# Nanobody mutations against a DUF4258 domain-containing protein

The target is a DUF4258 domain-containing protein from a Deltaproteobacteria bacterium.

Target sequence: MGAGQLVEINKRLEPDEATKVISDIVRHGGEIVLSRHCRNRMNERNLSMHDLLAVLLNGVVEGSPEYSKEHEQYRYKVTGQTIDSGKATAVTVILNHRSILIVTVY

Starting nanobody, numbered sequentially: EVQLVESGGGLVQTGGSLRLSCTASGSISRFGFMGWYRQVPGTQYELVAGIYRSGLKLYEDSVKGRFTISRDNAKNTLYLQMNSLKPEDTGMYYCAGLNSNEEVESWGQGTQVTVSS

Predicted structure:
Amino acid sequence: MGAGQLVEINKRLEPDEATKVISDIVRHGGEIVLSRHCRNRMNERNLSMHDLLAVLLNGVVEGSPEYSKEHEQYRYKVTGQTIDSGKATAVTVILNHRSILIVTVY
Amino acid sequence: EVQLVESGGGLVQTGGSLRLSCTASGSISRFGFMGWYRQVPGTQYELVAGIYRSGLKLYEDSVKGRFTISRDNAKNTLYLQMNSLKPEDTGMYYCAGLNSNEEVESWGQGTQVTVSS
């Protein structure tokens, strides 16, 4: 997906499309917002920001997106490898074409 | 070694704004990540906002939409624009520069932000 292409983020994206949108935001200097719950979960799992970035950059959206009434947008489960070859899932909301919110990790 | 000095803190009413500056004694492009951290006495340091060398920005959810991090490599300065301040934003704010291993290379002395109701 090119940097100049706009995606309609308020609709449900196919897993492949969501994967590309999320990784492009991270790769091209976008914004990541972390919830307090997500930070607590990362600490509980001993996951670093490098681990989270690895998942977001190289992971894939798995499963069906779930609509979140709280965020009025779909949640995408991005699963990928951590730095130490573990596995983690980041529950991600695309806020706009430049910004994502990480709701939680597991 | 690059020294970091914070400024711009102060006392402000709820709803007010402050702009924090972190001026480095040398090139900030050496840091893979720079961030603003805050501490309320008796608590651990909390990352408020950060910026990677690539320009990727990171925000804590509670400051989303109210705080904006930016940097000016030519001036070797990191900024935190803080709008719509709330009493919960009160704390000592520190600027830090980290290497690629997420280890702190430089840490400022801090600037106090106090938000009154």
């Amino acid at each position: 997906m090119g940097a100049g292409q706009l995606v309609e983020i308020n609709k449900r994206l196919e897993p492949d499309e969501a994967t590309k949108v999320i990784s492009d935001i991270v790769r091209h200097g976008g914004e990541i917002v972390l919830s307090r719950h997500c930070r607590n979960r990362m600490n509980e799992r001993n996951l670093s920001m490098h681990d989270l970035l690895a998942v977001l950059l190289n992971g894939v959206v798995e499963g069906s997106p779930e609509y979140s009434k709280e965020h009025e947008q779909y949640r995408y489960k991005v699963t990928g490898q951590t730095i130490d070859s573990g596995k983690a899932t980041a529950v991600t909301v695309i806020l706009n074409h430049r910004s994502i919110l990480i709701v939680t990790v597991y | 070694e690059v020294q970091l000095v914070e400024s711009g803190g102060g006392l402000v009413q709820t709803g007010g704004s402050l702009r924090l500056s972190c001026t480095a004694s040398g090139s900030i492009s050496r840091f893979g990540f720079m961030g603003w951290y805050r501490q309320v006495p008796g608590t651990q340091y909390e990352l408020v906002a950060g910026i990677y060398r690539s320009g990727l920005k990171l925000y804590e959810d509670s400051v989303k939409g109210r705080f904006t991090i930016s940097r000016d490599n030519a001036k070797n300065t990191l900024y935190l624009q803080m709008n719509s301040l709330k009493p919960e934003d009160t704390g000592m704010y520190y600027c830090a520069g980290l290497n690629s291993n997420e280890e702190v290379e430089s840490w400022g002395q801090g600037t106090q932000v106090t938000v009154s109701s």

All structures and effects here are computed predictions, not measurements.

## Trial 1

What happens when the nanobody takes K57->L in CDR2 and N101->R in CDR3?

The predicted effect is strongly negative, so the starting design remains the running best. K57 forms backbone hydrogen bonds with the target's G30 and I32 and rests against its E31, while N101 has no stable contact. The variant cannot be placed reliably on the target, and either mutation could be responsible.

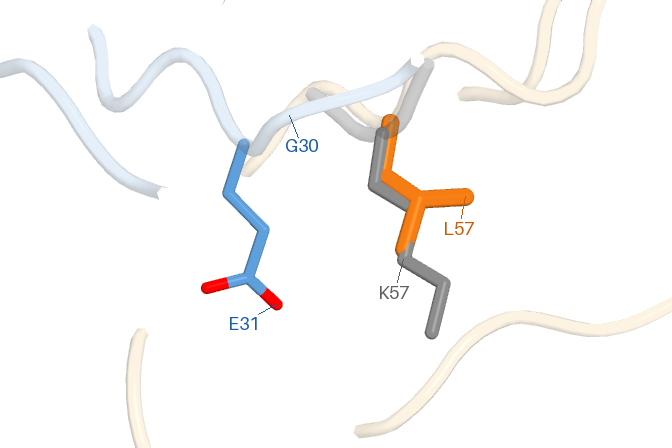
K57->L near the target's G30 and E31, with the old side chain gray, the new one orange and target residues blue. Dashes in these pictures mark polar contacts in a single prediction; the description keeps to bonds found in a majority of the models.

## Trial 2

How does L58->I in CDR2 fare alongside N101->R?

The predicted effect is positive, and both mutations enter the running best. Like the leucine, I58 lies against the target's hydrophobic I32, L34 and M49, and position 101 still has no lasting contact. Isoleucine's branched shape may suit this stretch, which pairs with a target strand, but the contacts do not explain the gain or assign it to either mutation.

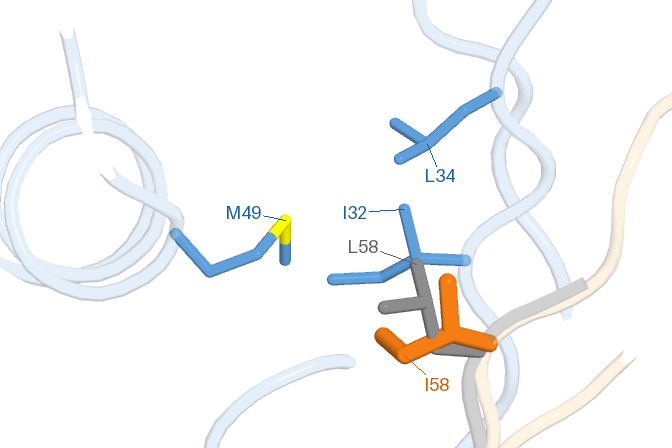
L58->I beside the target's I32, L34 and M49.

## Trial 3

What does K57->L do alone?

It has a strongly negative predicted effect and is discarded. No dependable pose replaces the one in which K57 pairs with the target's G30 and I32. Leucine can make the same backbone bonds, so the side chain presumably matters, perhaps through lysine's positive charge near the target's acidic E31.

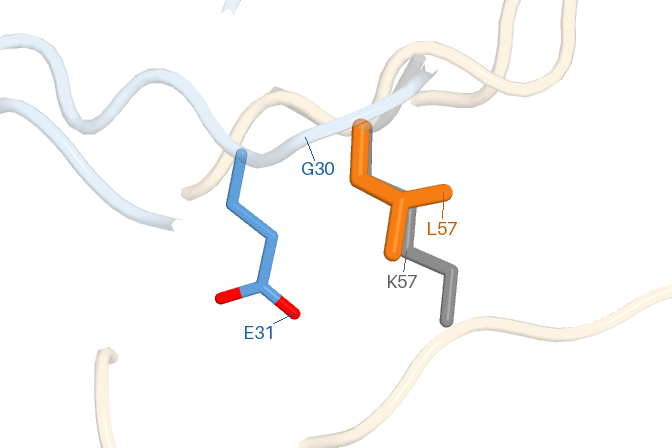
K57->L laid onto the earlier pose, near the target's G30 and E31.

## Trial 4

What follows from K57->Y with Y59->R, both in CDR2?

The predicted effect is strongly negative, and neither is kept. Y59 continues the backbone pairing along the target's I32 and L34 and, like K57, leans on its E31. Although arginine could offer E31 a positive charge, the variant has no reliable placement. The two mutations cannot be judged separately.

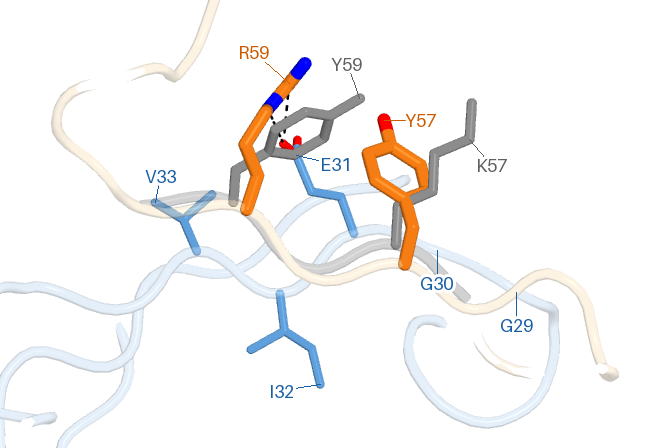
K57->Y and Y59->R along the target's G30, E31, I32 and V33.

## Trial 5

How does the CDR3 mutation E102->F turn out?

Its predicted effect is strongly negative, leaving the running best unchanged. E102 sits against the target's H50, whereas the phenylalanine variant finds no convincing pose. A bulky ring unable to form hydrogen bonds may be a poor match for this polar spot.

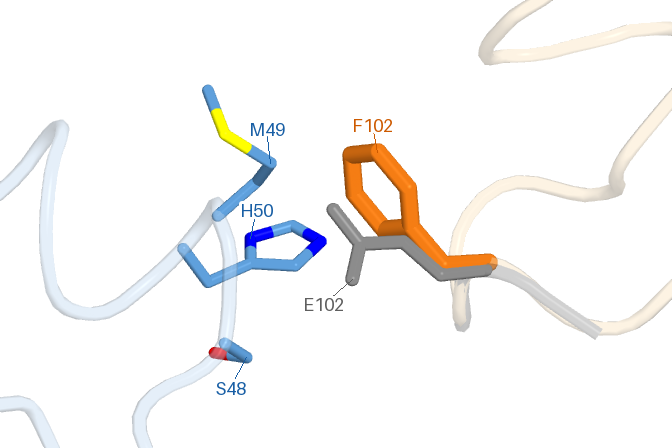
E102->F laid onto the earlier pose, near the target's S48, M49 and H50.

## Trial 6

What comes of combining Y52->F and L56->D in CDR2?

The pair has a strongly negative predicted effect and is dropped. Y52 touches the target's L53, and L56 nestles among its V26, G29, G30, I32 and L53. The variant's position is uncertain. Placing a charge on that largely nonpolar surface is a plausible cause, though this trial isolates neither mutation.

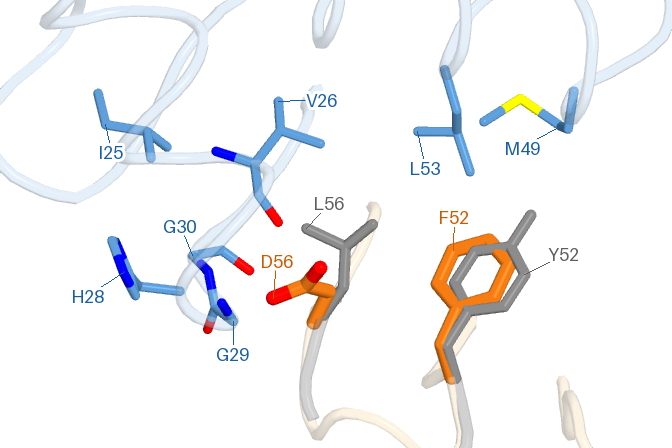
L56->D and Y52->F laid onto the earlier pose, near the target's V26, G29, G30, M49 and L53.

## Trial 7

What is the result of E102->Q?

The predicted effect is negative, so glutamate stays. Glutamine is about the same size but neutral, and it loses the contact with the target's H50 without settling on another partner. The identity of the polar group seems to matter as well as its size.

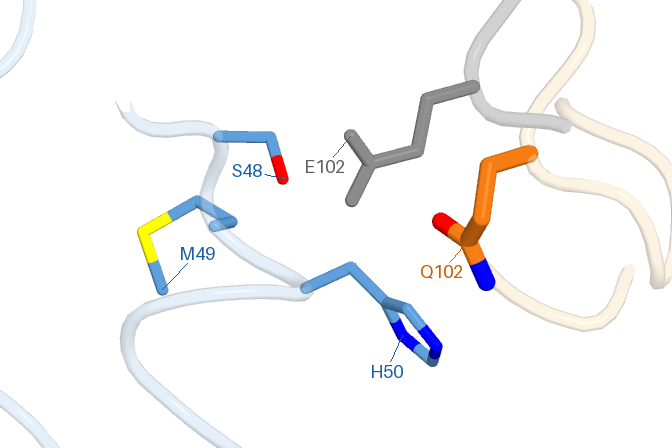
E102->Q near the target's S48, M49 and H50.

## Trial 8

How does Y52->F fare by itself?

The predicted effect is positive, and F52 joins the running best. Without the hydroxyl, the ring reaches the target's M49 and H50 as well as L53, probably because a fully nonpolar ring fits this patch more snugly. The nanobody's F33 and L47 also gain contact with M49, and its E102 with the target's S48. Meanwhile its L56 loses the target's G29 and L53, and its K57 loses E31. This result points to L56->D as the likely problem in trial 6.

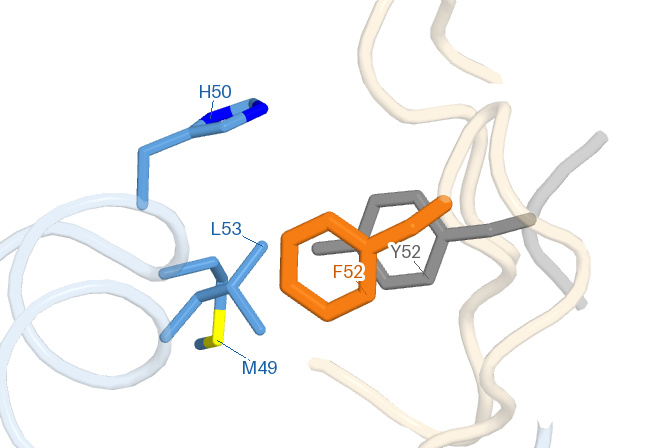
Y52->F beside the target's M49, H50 and L53.

## Trial 9

What happens with G32->L in CDR1 and K57->G?

The predicted effect is strongly negative, and both are rejected. The nanobody's G32 only grazes the target's H50, while K57 supplies backbone bonds to the target's G30 and I32. No trustworthy pose emerges. Leucine might crowd CDR1, or glycine might loosen the paired strand.

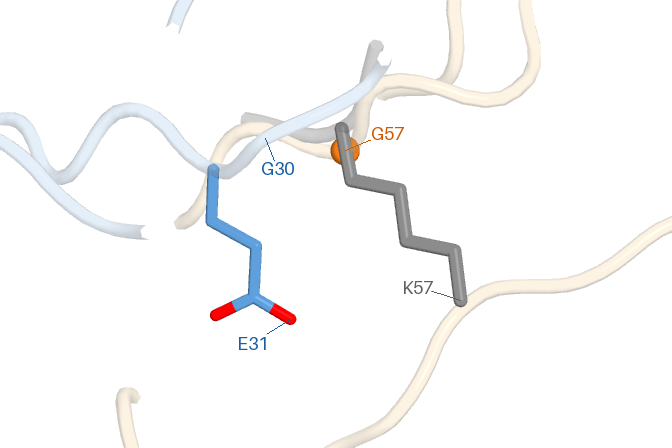
K57->G laid onto the earlier pose, near the target's G30 and E31.

## Trial 10

How do I58->L and E102->N perform together?

Their predicted effect is negative, so the running best stands. Position 58 touches the target's I32 and L34 either way. E102 by now forms hydrogen bonds with the target's S48 and H50, including H50's backbone, whereas the shorter N102 merely rests against S48. The nanobody's D61 also loses the target's S35. The missing hydrogen bonds may account for the decline, but the return to leucine could contribute.

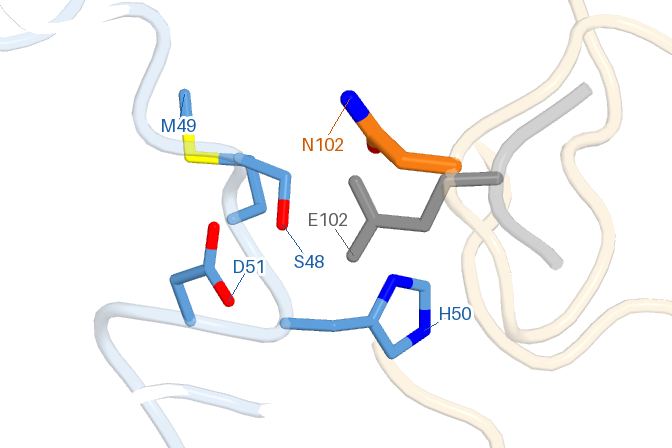
E102->N near the target's S48, H50 and D51.

## Trial 11

What does K57->L do now that F52 is present?

The predicted effect is negative, though less severe than in trial 3, and lysine is retained. L57 keeps the backbone bonds to the target's G30 and I32 and touches its E31, while the nanobody's E46 gains contact with the target's R39. These contacts do not explain the decline. Losing positive charge near E31 remains a possible reason.

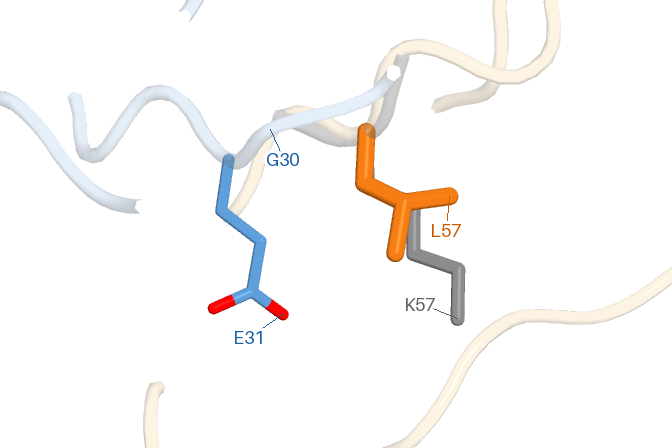
K57->L beside the target's G30 and E31.

## Trial 12

What is the outcome of L56->G with K57->L?

Here the predicted effect is strongly negative, and neither carries forward. L56 covers the target's V26, G30 and I32, and glycine has no side chain to take its place. The variant cannot be positioned with confidence. Since K57->L alone does less damage on this background, removing L56's hydrophobic packing probably adds to the loss.

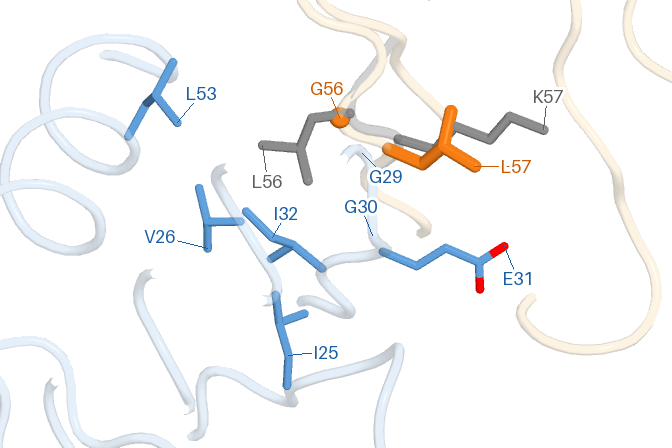
L56->G and K57->L laid onto the earlier pose, near the target's V26, G30, E31 and I32.

## Trial 13

How does the nanobody respond to F52->E and Y59->D?

With a strongly negative predicted effect, the pair is set aside. F52 lies on the target's M49, H50 and L53, and Y59 lies on its E31 while pairing with I32 and L34. No reliable pose remains. One new acid would face a mostly hydrophobic patch and the other a like charge, so either could be at fault.

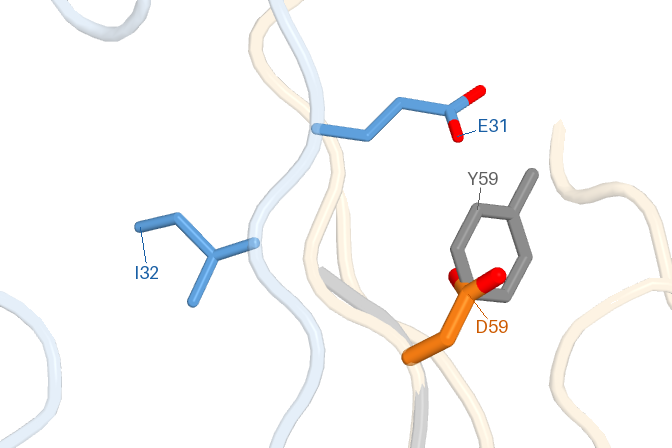
Y59->D laid onto the earlier pose, near the target's E31 and I32.

## Trial 14

What does E102->Y bring?

The predicted effect is strongly negative, and E102 stays. Glutamate forms hydrogen bonds with the target's S48 and H50, but the tyrosine variant has no dependable placement. Together with E102->F, this suggests that a large ring fits poorly here, even with a hydroxyl.

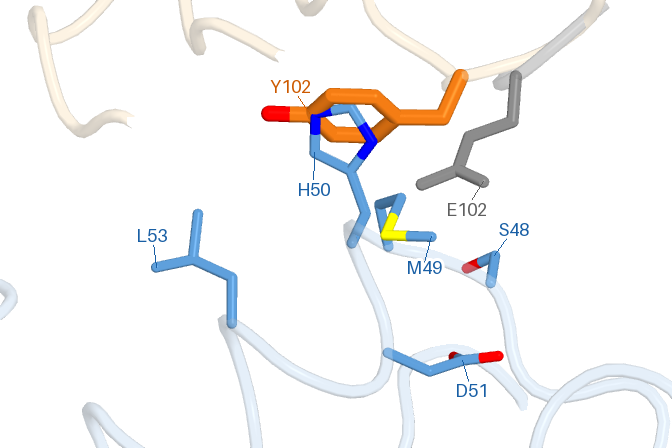
E102->Y laid onto the earlier pose, near the target's S48, H50 and D51.

## Trial 15

What happens with S54->F in CDR2?

This mutation has a positive predicted effect and enters the running best. Serine has no persistent contact, whereas phenylalanine reaches the target's L53, plausibly extending the hydrophobic cover beside F52. The nanobody's L56, I58 and E60 also regain contact with the target's G29, M49 and R39, respectively.

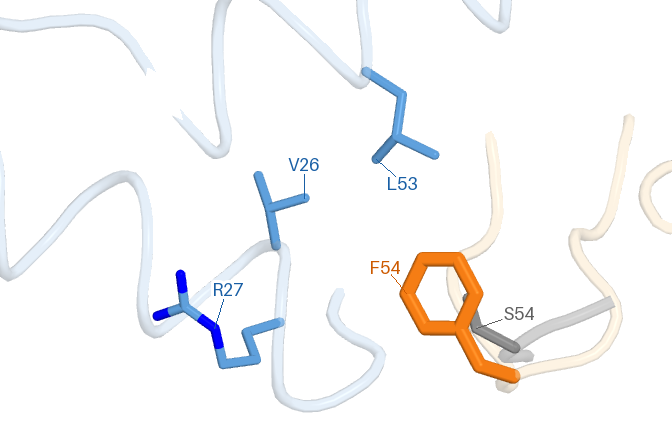
S54->F near the target's V26, R27 and L53.

## Trial 16

How does F54->D compare?

The predicted effect is strongly negative, so F54 remains. Aspartate finds no steady partner, even with the target's positively charged R27 nearby. The contact with the target's L53 disappears, and the nanobody's L56 loses G29. Serine, phenylalanine and aspartate together suggest that this position favors a large nonpolar side chain.

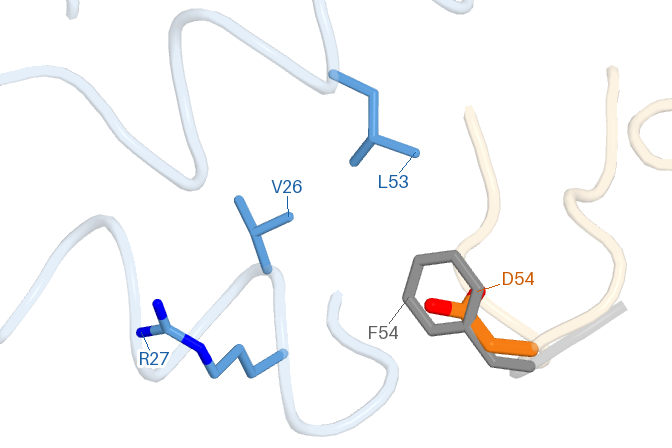
F54->D near the target's V26, R27 and L53.

## Trial 17

What does E102->Y do with F54 in place?

Again the predicted effect is strongly negative, and tyrosine is rejected. This time there is a pose to inspect: Y102 touches the target's H50 but lacks glutamate's hydrogen bonds to S48 and the H50 backbone. The nanobody's L47 also loses the target's M49, and its F52 loses H50. The ring appears to sacrifice polar bonds while disturbing nearby packing.

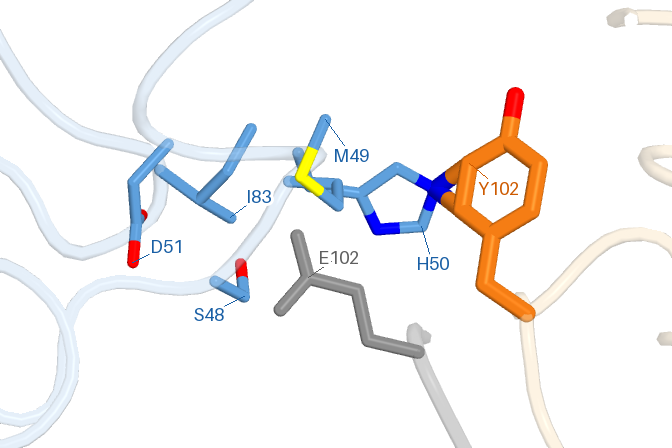
E102->Y beside the target's S48, M49 and H50.

## Trial 18

What results from F33->V in CDR1 together with E102->N?

The predicted effect is positive, and both join the running best. The smaller V33 keeps phenylalanine's contacts with the target's M49 and H50. N102 gives up H50 but forms hydrogen bonds with the target's S48 and D51 and touches its I83. Asparagine's amide can donate a hydrogen bond to D51, which would tend to repel glutamate. At the target's R39, the nanobody's E46 gains contact while E60 loses its salt bridge.

N102 lacks these hydrogen bonds in trial 10, so its fit seems to depend on its surroundings. Valine may make room for it, but positions 54 and 58 also differ, and neither mutation can take the credit alone.

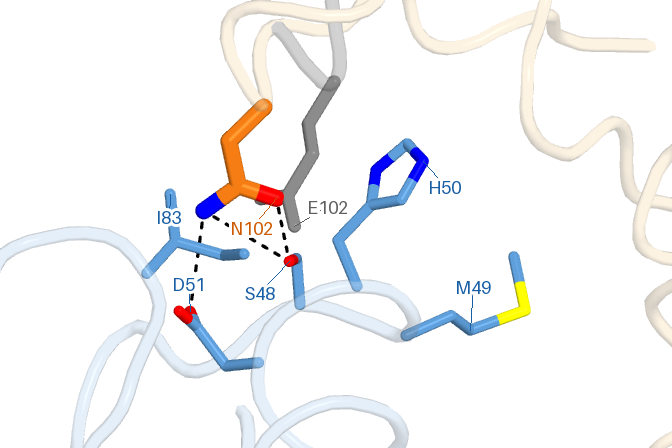
E102->N beside the target's S48, D51 and I83.

## The final design

The overall best comes from trial 18. It carries F33->V, Y52->F, S54->F, L58->I, N101->R and E102->N, and their combined predicted effect is strongly positive relative to the start.

Final nanobody: EVQLVESGGGLVQTGGSLRLSCTASGSISRFGVMGWYRQVPGTQYELVAGIFRFGLKIYEDSVKGRFTISRDNAKNTLYLQMNSLKPEDTGMYYCAGLNSRNEVESWGQGTQVTVSS

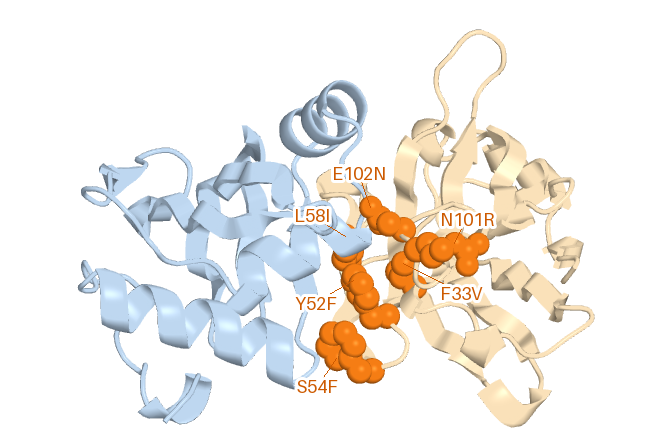
The final complex, with the target pale blue, the nanobody pale orange and side chains that differ from the start as orange spheres.

## What this target wants from a binder

The predictions favor a CDR2 that pairs with the target's strand edge, using the backbones of K57, Y59 and the framework's D61 along the target's G30, I32 and L34. Lysine is preferred at 57, although that pairing does not require it. Y59 is replaced only in combinations, so its own importance is less certain.

Beside the strand, they favor nonpolar side chains: L56 and I58 over the target's V26, I32, L34 and M49, and F52 and F54 over its L53. The nanobody's V33, L47 and F52 further cover M49.

The margins are polar. In the final model, the framework's E46 and K64 form salt bridges with the target's R39 and E31, respectively. Position 102 favors a side chain that forms hydrogen bonds around the target's S48: glutamate does so, as does asparagine in the final setting, while glutamine fares worse than glutamate. R101 has no demonstrated role.

The predictions argue against aromatic rings at 102, leucine at 57 and aspartate at 54. On weaker evidence from paired mutations, they also discourage acids at 52, 56 and 59, glycine at 56 or 57, and tyrosine at 57.